# Nanobody substitutions against an XRE-family transcriptional regulator

The target was a Burkholderiaceae transcriptional regulator with an XRE-family HTH domain.

Target sequence, possibly one domain of the protein: MELAEVFGAVLREHRIRAELTQEQFAFEADIRRNYVSMLELGQHQPTLTMLFSLAAALKCSPSDLIAEVEQKLKNSRRSLRKAPKPAKKRVKASPRKSGREATDSSPRRARG

Starting nanobody (VHH), numbered sequentially rather than by an antibody scheme: QVQLQESGGGLVQAGGSLRLSCAASGRDLSDYIMAWFRQTPGKEREFVAAIKRRSGGTLYADSVKGRLTISRGNAKNTVSLQMNVLKPDDTAVYYCAAGLSLLRLKSSYWGQGTQVTVSS

Backbone model:
Amino acid sequence: MELAEVFGAVLREHRIRAELTQEQFAFEADIRRNYVSMLELGQHQPTLTMLFSLAAALKCSPSDLIAEVEQKLKNSRRSLRKAPKPAKKRVKASPRKSGREATDSSPRRARG
Amino acid sequence: QVQLQESGGGLVQAGGSLRLSCAASGRDLSDYIMAWFRQTPGKEREFVAAIKRRSGGTLYADSVKGRLTISRGNAKNTVSLQMNVLKPDDTAVYYCAAGLSLLRLKSSYWGQGTQVTVSS
Repeated sequence: MELAEVFGAVLREHRIRAELTQEQFAFEADIRRNYVSMLELGQHQPTLTMLFSLAAALKCSPSDLIAEVEQKLKNSRRSLRKAPKPAKKRVKASPRKSGREATDSSPRRARG
Repeated sequence: QVQLQESGGGLVQAGGSLRLSCAASGRDLSDYIMAWFRQTPGKEREFVAAIKRRSGGTLYADSVKGRLTISRGNAKNTVSLQMNVLKPDDTAVYYCAAGLSLLRLKSSYWGQGTQVTVSS
């Protein structure tokens, strides 16, 4: 995952945890709601100044946000190194994600 | 040390208008958010609108968008709530609040409230 996408995910998690809508968060940070959306989707990266403003609006420190970004990047790299390359789980699910069958789920991966 | 005083409440028929005002005293509120909440008996206070004093940025509850307008008042440290196309559901005690962030407004300075009653 790209850095901007990881930051956006961390930002969104904090906003939801604070029980803020994107509009409320934008109001707190004195920015436009569309900019919050772009940040959360990883379409834009904040300046350092903006990072501090975003953290203040969430009542957390900028270092908390960055530490979580670092951890997610580390976990993502570990997951990629461990993922079985040809692996496709045999799932009798519908075309949706594996939370469904076969049945709600896709064909299962036959792996040994 | 901040005192907030609301005014402008009253009785109005549905479809009518009212303008509420809130004056703050005691300190400079340039870095503050000022907001309106409302409460009907037996329910929790409901956010209505907020404005940042310095930037003028605004936020509205979905239920009031397009009908209610928060603005900085003519006098320093005042805010107004223009209420148009009023509905019986807008009947409530309206409170002015001031604080440094939206998340902490409930623990901030509050006025005594002004009654708005919208008859059908």

Every structure and binding outcome here came from computation, and none was measured.

## CDR2 and CDR3 around the target's F27

The first candidate carried K52->R in CDR2, and predicted binding was improved over the starting design. Like the lysine, R52 hydrogen-bonded to the backbone of the target's F27 and E28 and lay against its F27 and D30, though it no longer packed against E28. As the pose shifted, the binder's S101 gained a hydrogen bond to the target's E28, and the binder's L102 left the target's Q24. Arginine's broad, charged group may have suited the backbone carbonyls in this acidic patch. This candidate became the reference, the best design so far and the basis for further substitutions.

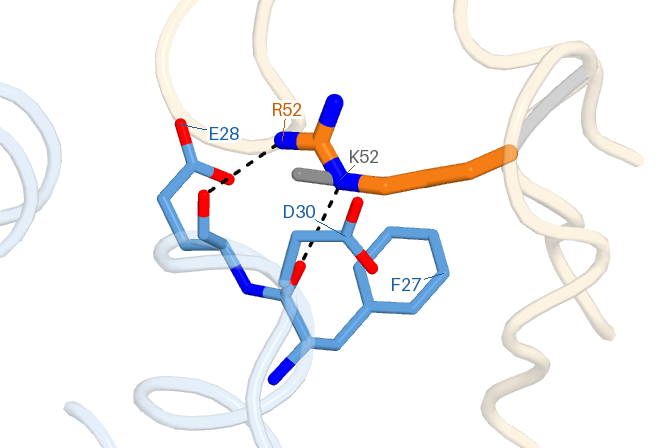
K52->R beside the target's F27, E28 and D30, with the old side chain in gray, the new one in orange and target residues in blue. These views use one predicted model apiece and draw its polar contacts as dashes; the text goes by what most predictions agree on, which may be fewer bonds.

K106->W in CDR3 was predicted to impair binding. The lysine had made no consistent contact, whereas the tryptophan rested against R111 near the target's C-terminus. The pose moved, and the binder's L102 regained the target's Q24. These added contacts did not account for the decline, and the reference kept K106.

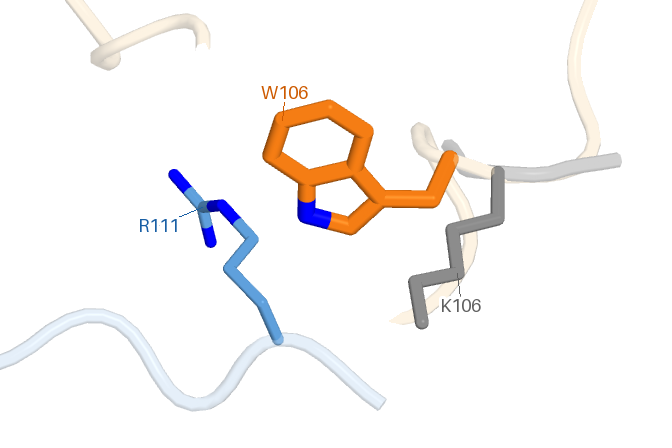
K106->W near the target's R111, with the old binder superimposed on the new pose.

Together, G57->I in CDR2 and K106->S in CDR3 were predicted to be advantageous. Glycine had only grazed the target's F27, but isoleucine packed against F27 and the neighboring loop residues D30 and I31. The pose adjusted, bringing the binder's L103 against the target's E28, while position 106 stayed clear of the target. A branched hydrocarbon covering F27 and I31 was a plausible source of the gain, although the two substitutions were not separated. Both entered the reference.

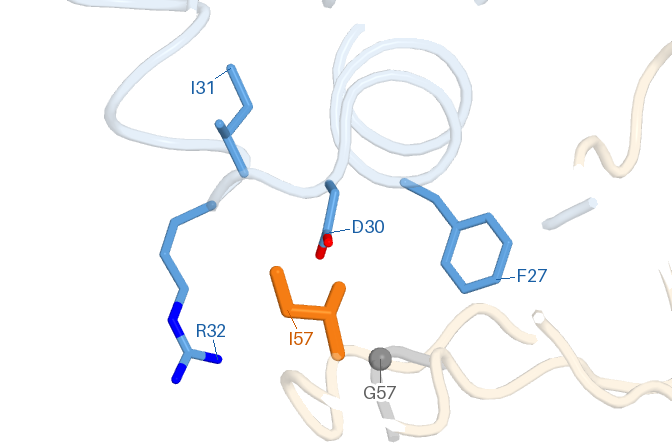
G57->I among the target's F27, D30, I31 and R32.

With I51->L and I57->V in CDR2, predicted binding was sharply reduced. Position 51 only brushed the target's F27 with either side chain. Valine, one carbon shorter than isoleucine, kept F27 but lost the target's D30 and I31. That shorter reach may have contributed, but leucine's different branching could also have disturbed CDR2 from within. Neither substitution was kept.

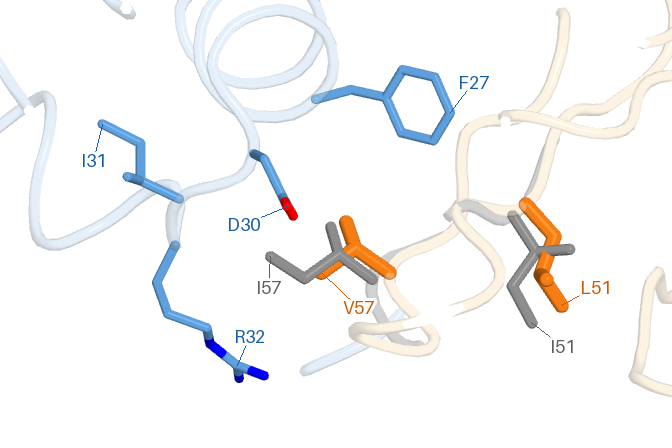
I57->V and I51->L, shown with the target's F27, D30, I31 and R32.

## The K59 edge and the F27 helix of the target

R104->D in CDR3 was predicted to improve binding. The arginine had lain at the fringe of the target's A56 and K59, and the aspartate only skimmed K59. The binder's L103 lost its packing against that lysine, so the direct contacts offered little explanation. Replacing a positive charge with a negative one near K59 may have helped electrostatically, even without a salt bridge. D104 was carried forward.

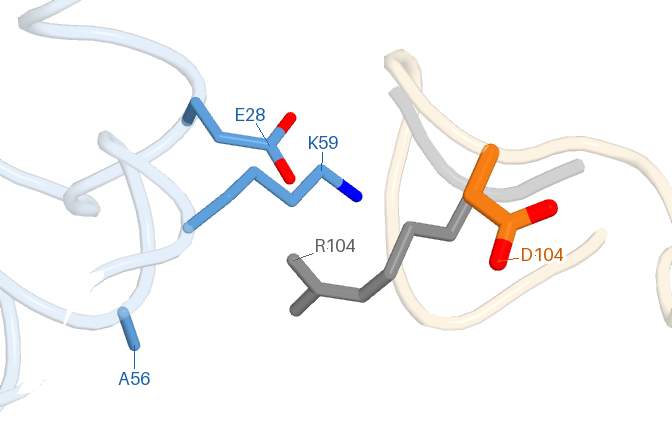
R104->D near the target's E28, A56 and K59.

The combination of S55->T, L59->P and S101->D was predicted to be severely damaging. In the reference, S55 and S101 hydrogen-bonded to the target's D30 and E28, respectively, and the binder's L59 lay along the target's helical residues E23, Q24 and F27. The candidate could not be placed reliably on the target, so its contacts were unknown. Proline may have distorted the CDR2 strand, and aspartate may have been repelled by E28, but no single cause could be identified. The reference stood.

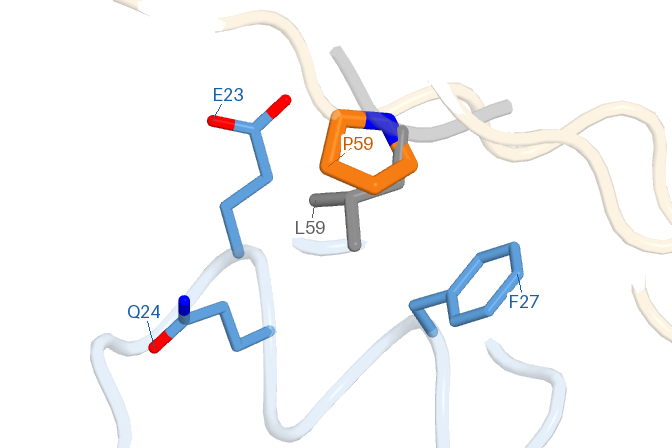
L59->P, shown with the target's E23, Q24 and F27.

Predicted binding was also greatly reduced by A50->V in CDR2 with L102->K in CDR3. Both positions still touched the target's F27, but the hydrogen bond from the backbone of residue 102 to the target's E28 disappeared. Valine may have crowded the ring, or lysine may have brought a charge into a spot better suited to hydrocarbon. The pair was discarded.

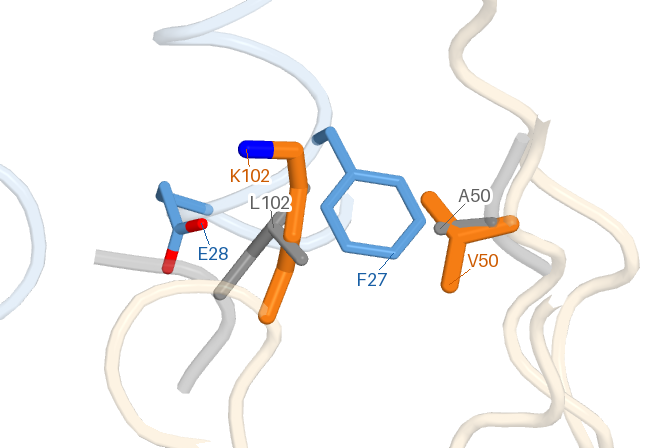
L102->K and A50->V beside the target's F27 and E28.

## The periphery and the target's D30 loop

S107->G in CDR3 left predicted binding essentially unchanged. Neither residue made a lasting contact with the target, which suggested that the serine's hydroxyl contributed little. The reference retained S107.

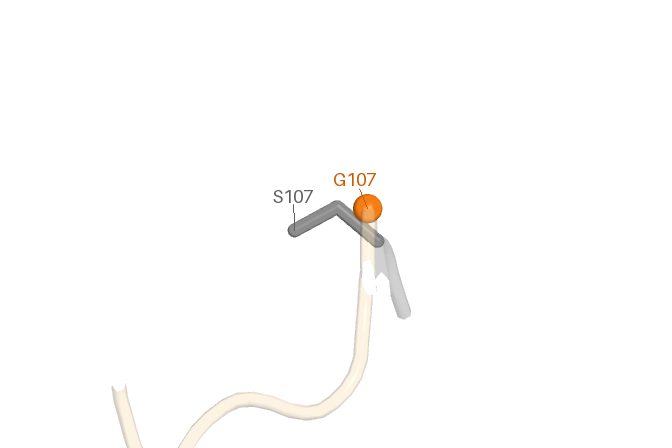
S107->G, with no target residue close enough to be drawn.

M34->I in CDR1 was likewise predicted to be tolerated, with no clear gain. The pose shifted, but neither hydrophobic side chain engaged the target. This candidate did not replace the reference.

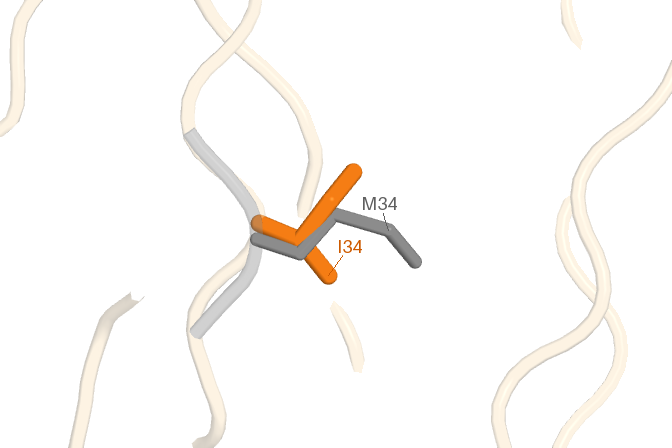
M34->I, with no target residue within drawing range.

For S55->N in CDR2, predicted binding was reduced. Asparagine preserved the hydrogen bond to the target's D30, yet the binder's nearby I57 lost its packing against the target's D30 and I31. The larger amide may have held that loop away from the isoleucine, so keeping a hydrogen bond was not enough to keep the local fit. S55 stayed.

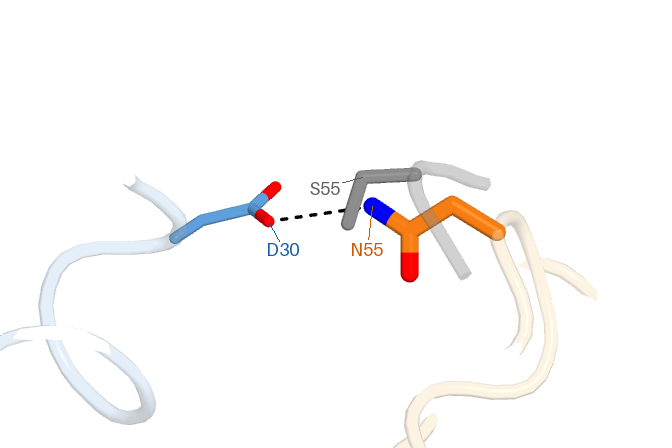
S55->N next to the target's D30.

A candidate combining M34->I, R53->L and S108->W, spread over the three CDRs, was predicted to improve binding. None of these positions contacted the target consistently, before or after, although the binder's L103 recovered its packing against the target's K59. Since M34->I alone had made little difference, the gain probably involved the other substitutions or the combination. An indirect effect on loop shape was possible, but the contacts did not establish one. All three joined the reference.

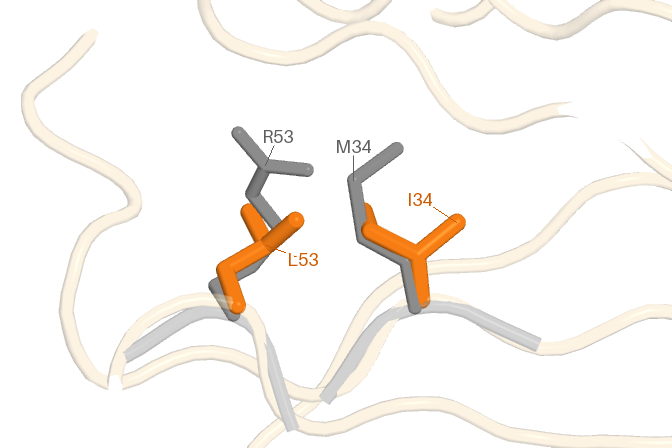
M34->I and R53->L, with no target residue near enough to appear.

## The binder's position 57 and its partners around F27 and E28

I57->S, S101->R and L103->R together were predicted to impair binding. Serine at 57 made only glancing contact with the target's F27 and D30, and R101 gave up the hydrogen bond to the target's E28, merely brushing E28 and A56. R103 retained the leucine's packing against the target's L20, E28 and K59 and its backbone hydrogen bond to K59. It added hydrogen bonds from its own backbone to the target's E28 and to the backbone of the target's A57, but also placed a positive charge near K59. Repulsion there and the losses elsewhere may have outweighed the new bonds. The reference was unchanged.

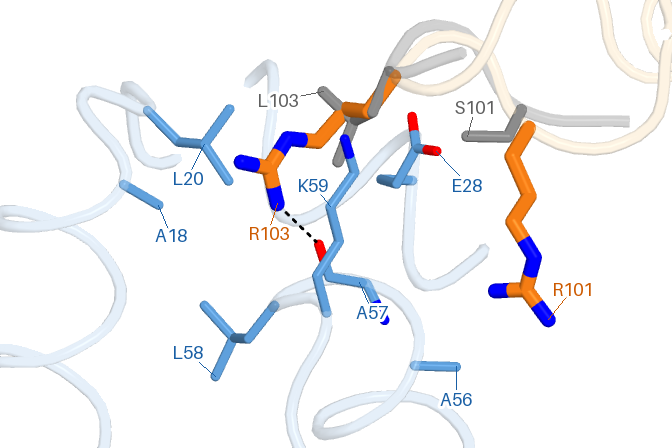
L103->R and S101->R among target residues including L20, E28, A56, A57 and K59.

Predicted binding was reduced with I57->T, S107->G and W108->L. Threonine, shorter and more polar than isoleucine, only grazed the target's F27 and D30 and lost I31. Positions 107 and 108 remained out of contact. S107->G had been tolerated earlier, which pointed toward position 57, position 108 or both. None of the three was adopted.

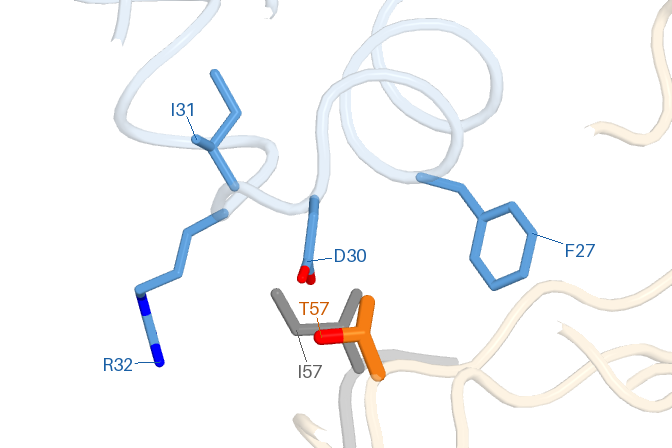
I57->T facing the target's F27, D30, I31 and R32.

The set A50->M, S101->V and L103->W was predicted to be highly damaging. M50 still met the target's F27, but V101 had no hydroxyl to bond with the target's E28. W103 lost the target's L20 and E28 and the backbone hydrogen bond to K59, keeping only its packing against that lysine. In the shifted pose, the binder's L102 leaned on the target's E28 instead of hydrogen-bonding to it. The loss of these polar anchors, perhaps with crowding by the larger side chains, was a likely cause. The candidate was set aside.

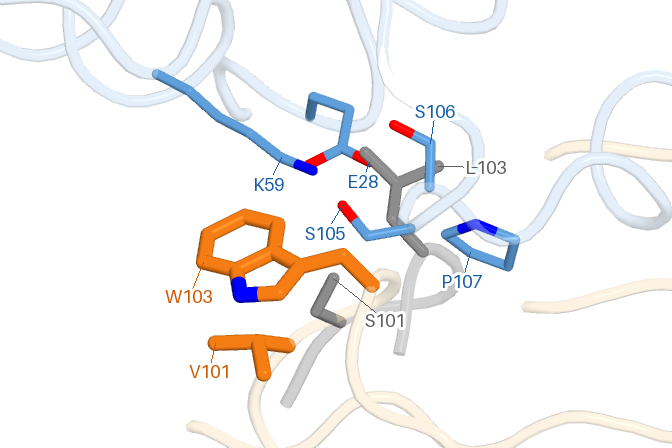
L103->W and S101->V with target residues including E28 and K59, the old binder overlaid on the new pose.

On its own, I57->Y was predicted to impair binding. Tyrosine packed against the target's A26 and F27 and hydrogen-bonded to the backbone of its R33, but gave up D30 and I31. The long, flat ring apparently fitted this corner less well than isoleucine did, despite the added bond. I57 remained.

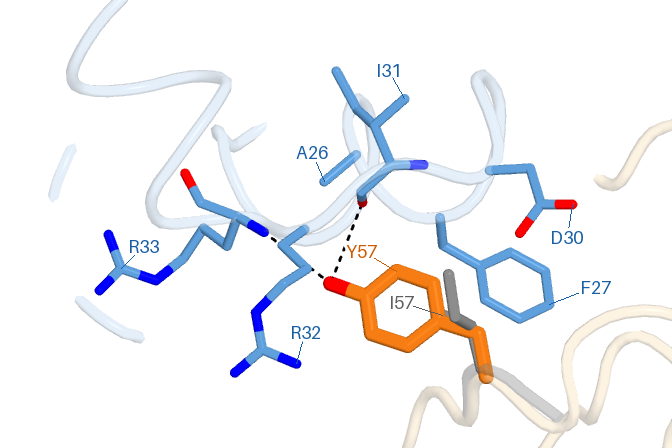
I57->Y among the target's A26, F27, D30, I31, R32 and R33.

R52->W caused a steep reduction in predicted binding. Arginine's hydrogen bonds to the backbone of the target's F27 and E28 vanished, along with its packing against F27 and D30. The nanobody took up a different pose, in which W52 just brushed the target's R12. Lysine and arginine had both made those backbone bonds, suggesting that the site needed a long, positively charged donor that a rigid indole could not replace. The reference kept R52.

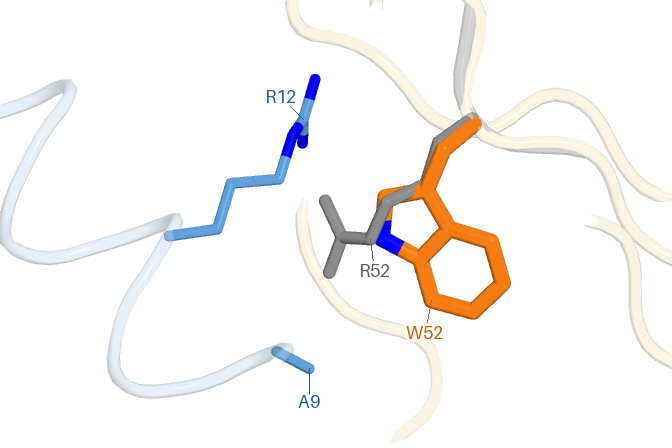
R52->W near the target's A9 and R12, with the old binder superimposed on the new pose.

I34->V, I57->G and L105->E were jointly predicted to be damaging. Glycine lost the target's D30 and I31 and scarcely reached F27, while positions 34 and 105 had no stable contacts in either form. The binder's framework residue D62 also came close to the target's E23, pairing like charges. Lost packing or repulsion could have contributed, but their shares were unresolved. These substitutions were dropped.

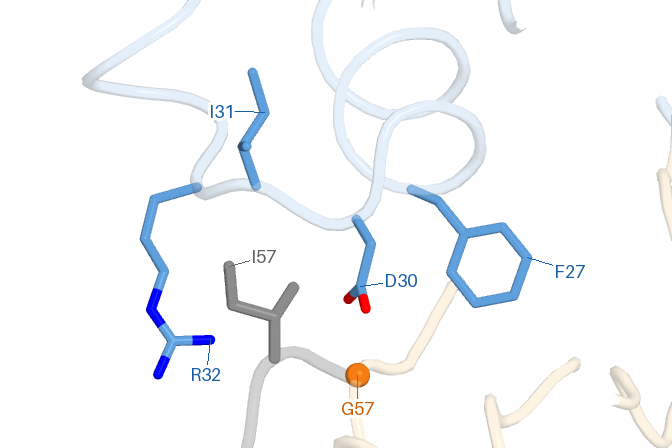
I57->G beside the target's F27, D30, I31 and R32.

With R54->A, I57->G and S107->G, predicted binding was about the same. Glycine at 57 again kept only marginal contact with the target's F27, positions 54 and 107 stayed away from the target, and the pose shifted. Removing I57 was therefore not always costly. The accompanying substitutions or the shift may have compensated, though the contacts did not show how. The reference was retained.

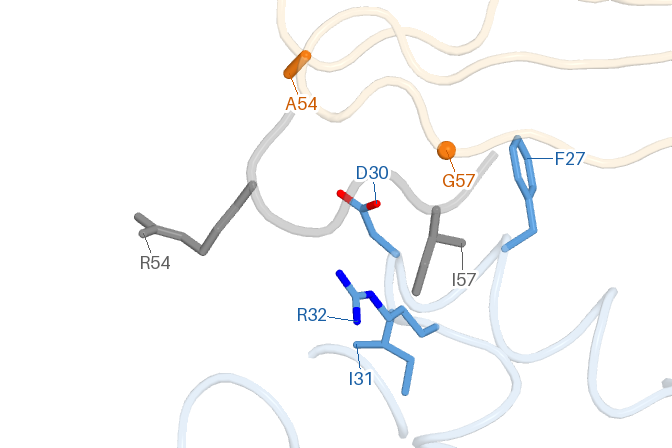
I57->G and R54->A, shown with the target's F27, D30, I31 and R32.

## The interface as a whole

The best design carried M34->I, K52->R, R53->L, G57->I, R104->D, K106->S and S108->W. Its predicted binding was greatly improved over the start, and its interface was modelled with confidence.

Final sequence: QVQLQESGGGLVQAGGSLRLSCAASGRDLSDYIIAWFRQTPGKEREFVAAIRLRSGITLYADSVKGRLTISRGNAKNTVSLQMNVLKPDDTAVYYCAAGLSLLDLSSWYWGQGTQVTVSS

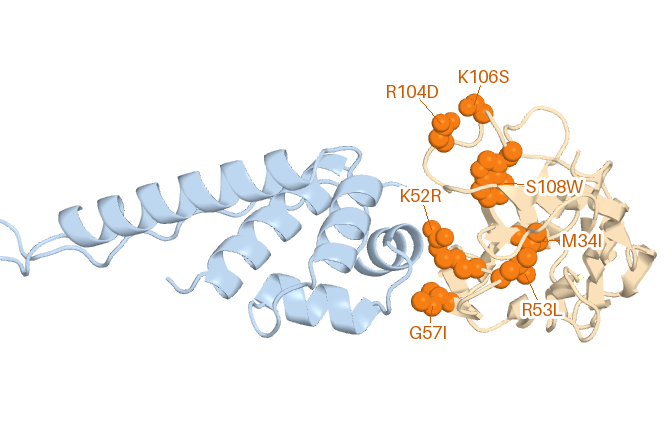
The whole final complex, with the target in pale blue, the binder in pale orange and the side chains that differ from the start as orange spheres.

The predictions favored surrounding the target's F27 with aliphatic side chains, supplied by the binder's I33, A50, I57, L59 and L102. Both candidates that enlarged A50 fared very poorly, though each carried other substitutions. At position 57, isoleucine extended the packing to the target's D30 and I31 and was preferred to tyrosine, but glycine was tolerated in one combination.

Around this hydrophobic center, the predictions favored arginine at 52 for the backbone of the target's F27 and E28, and a small serine at 55 for its D30. The target's E28 was held by the binder's S101 and the backbone of L102, while the untested framework residue K65 formed a salt bridge with the target's E23. Near the target's K59, the preferred arrangement was leucine at 103, which also covered the target's L20, and aspartate rather than arginine at 104.

The clearest substitutions to avoid, on these predictions, were tryptophan at 52 or 106, asparagine at 55 and tyrosine at 57. Combinations that removed the hydrogen bonds of S101 or L102 to the target's E28 were also disfavored, and added contacts did not reliably improve predicted binding.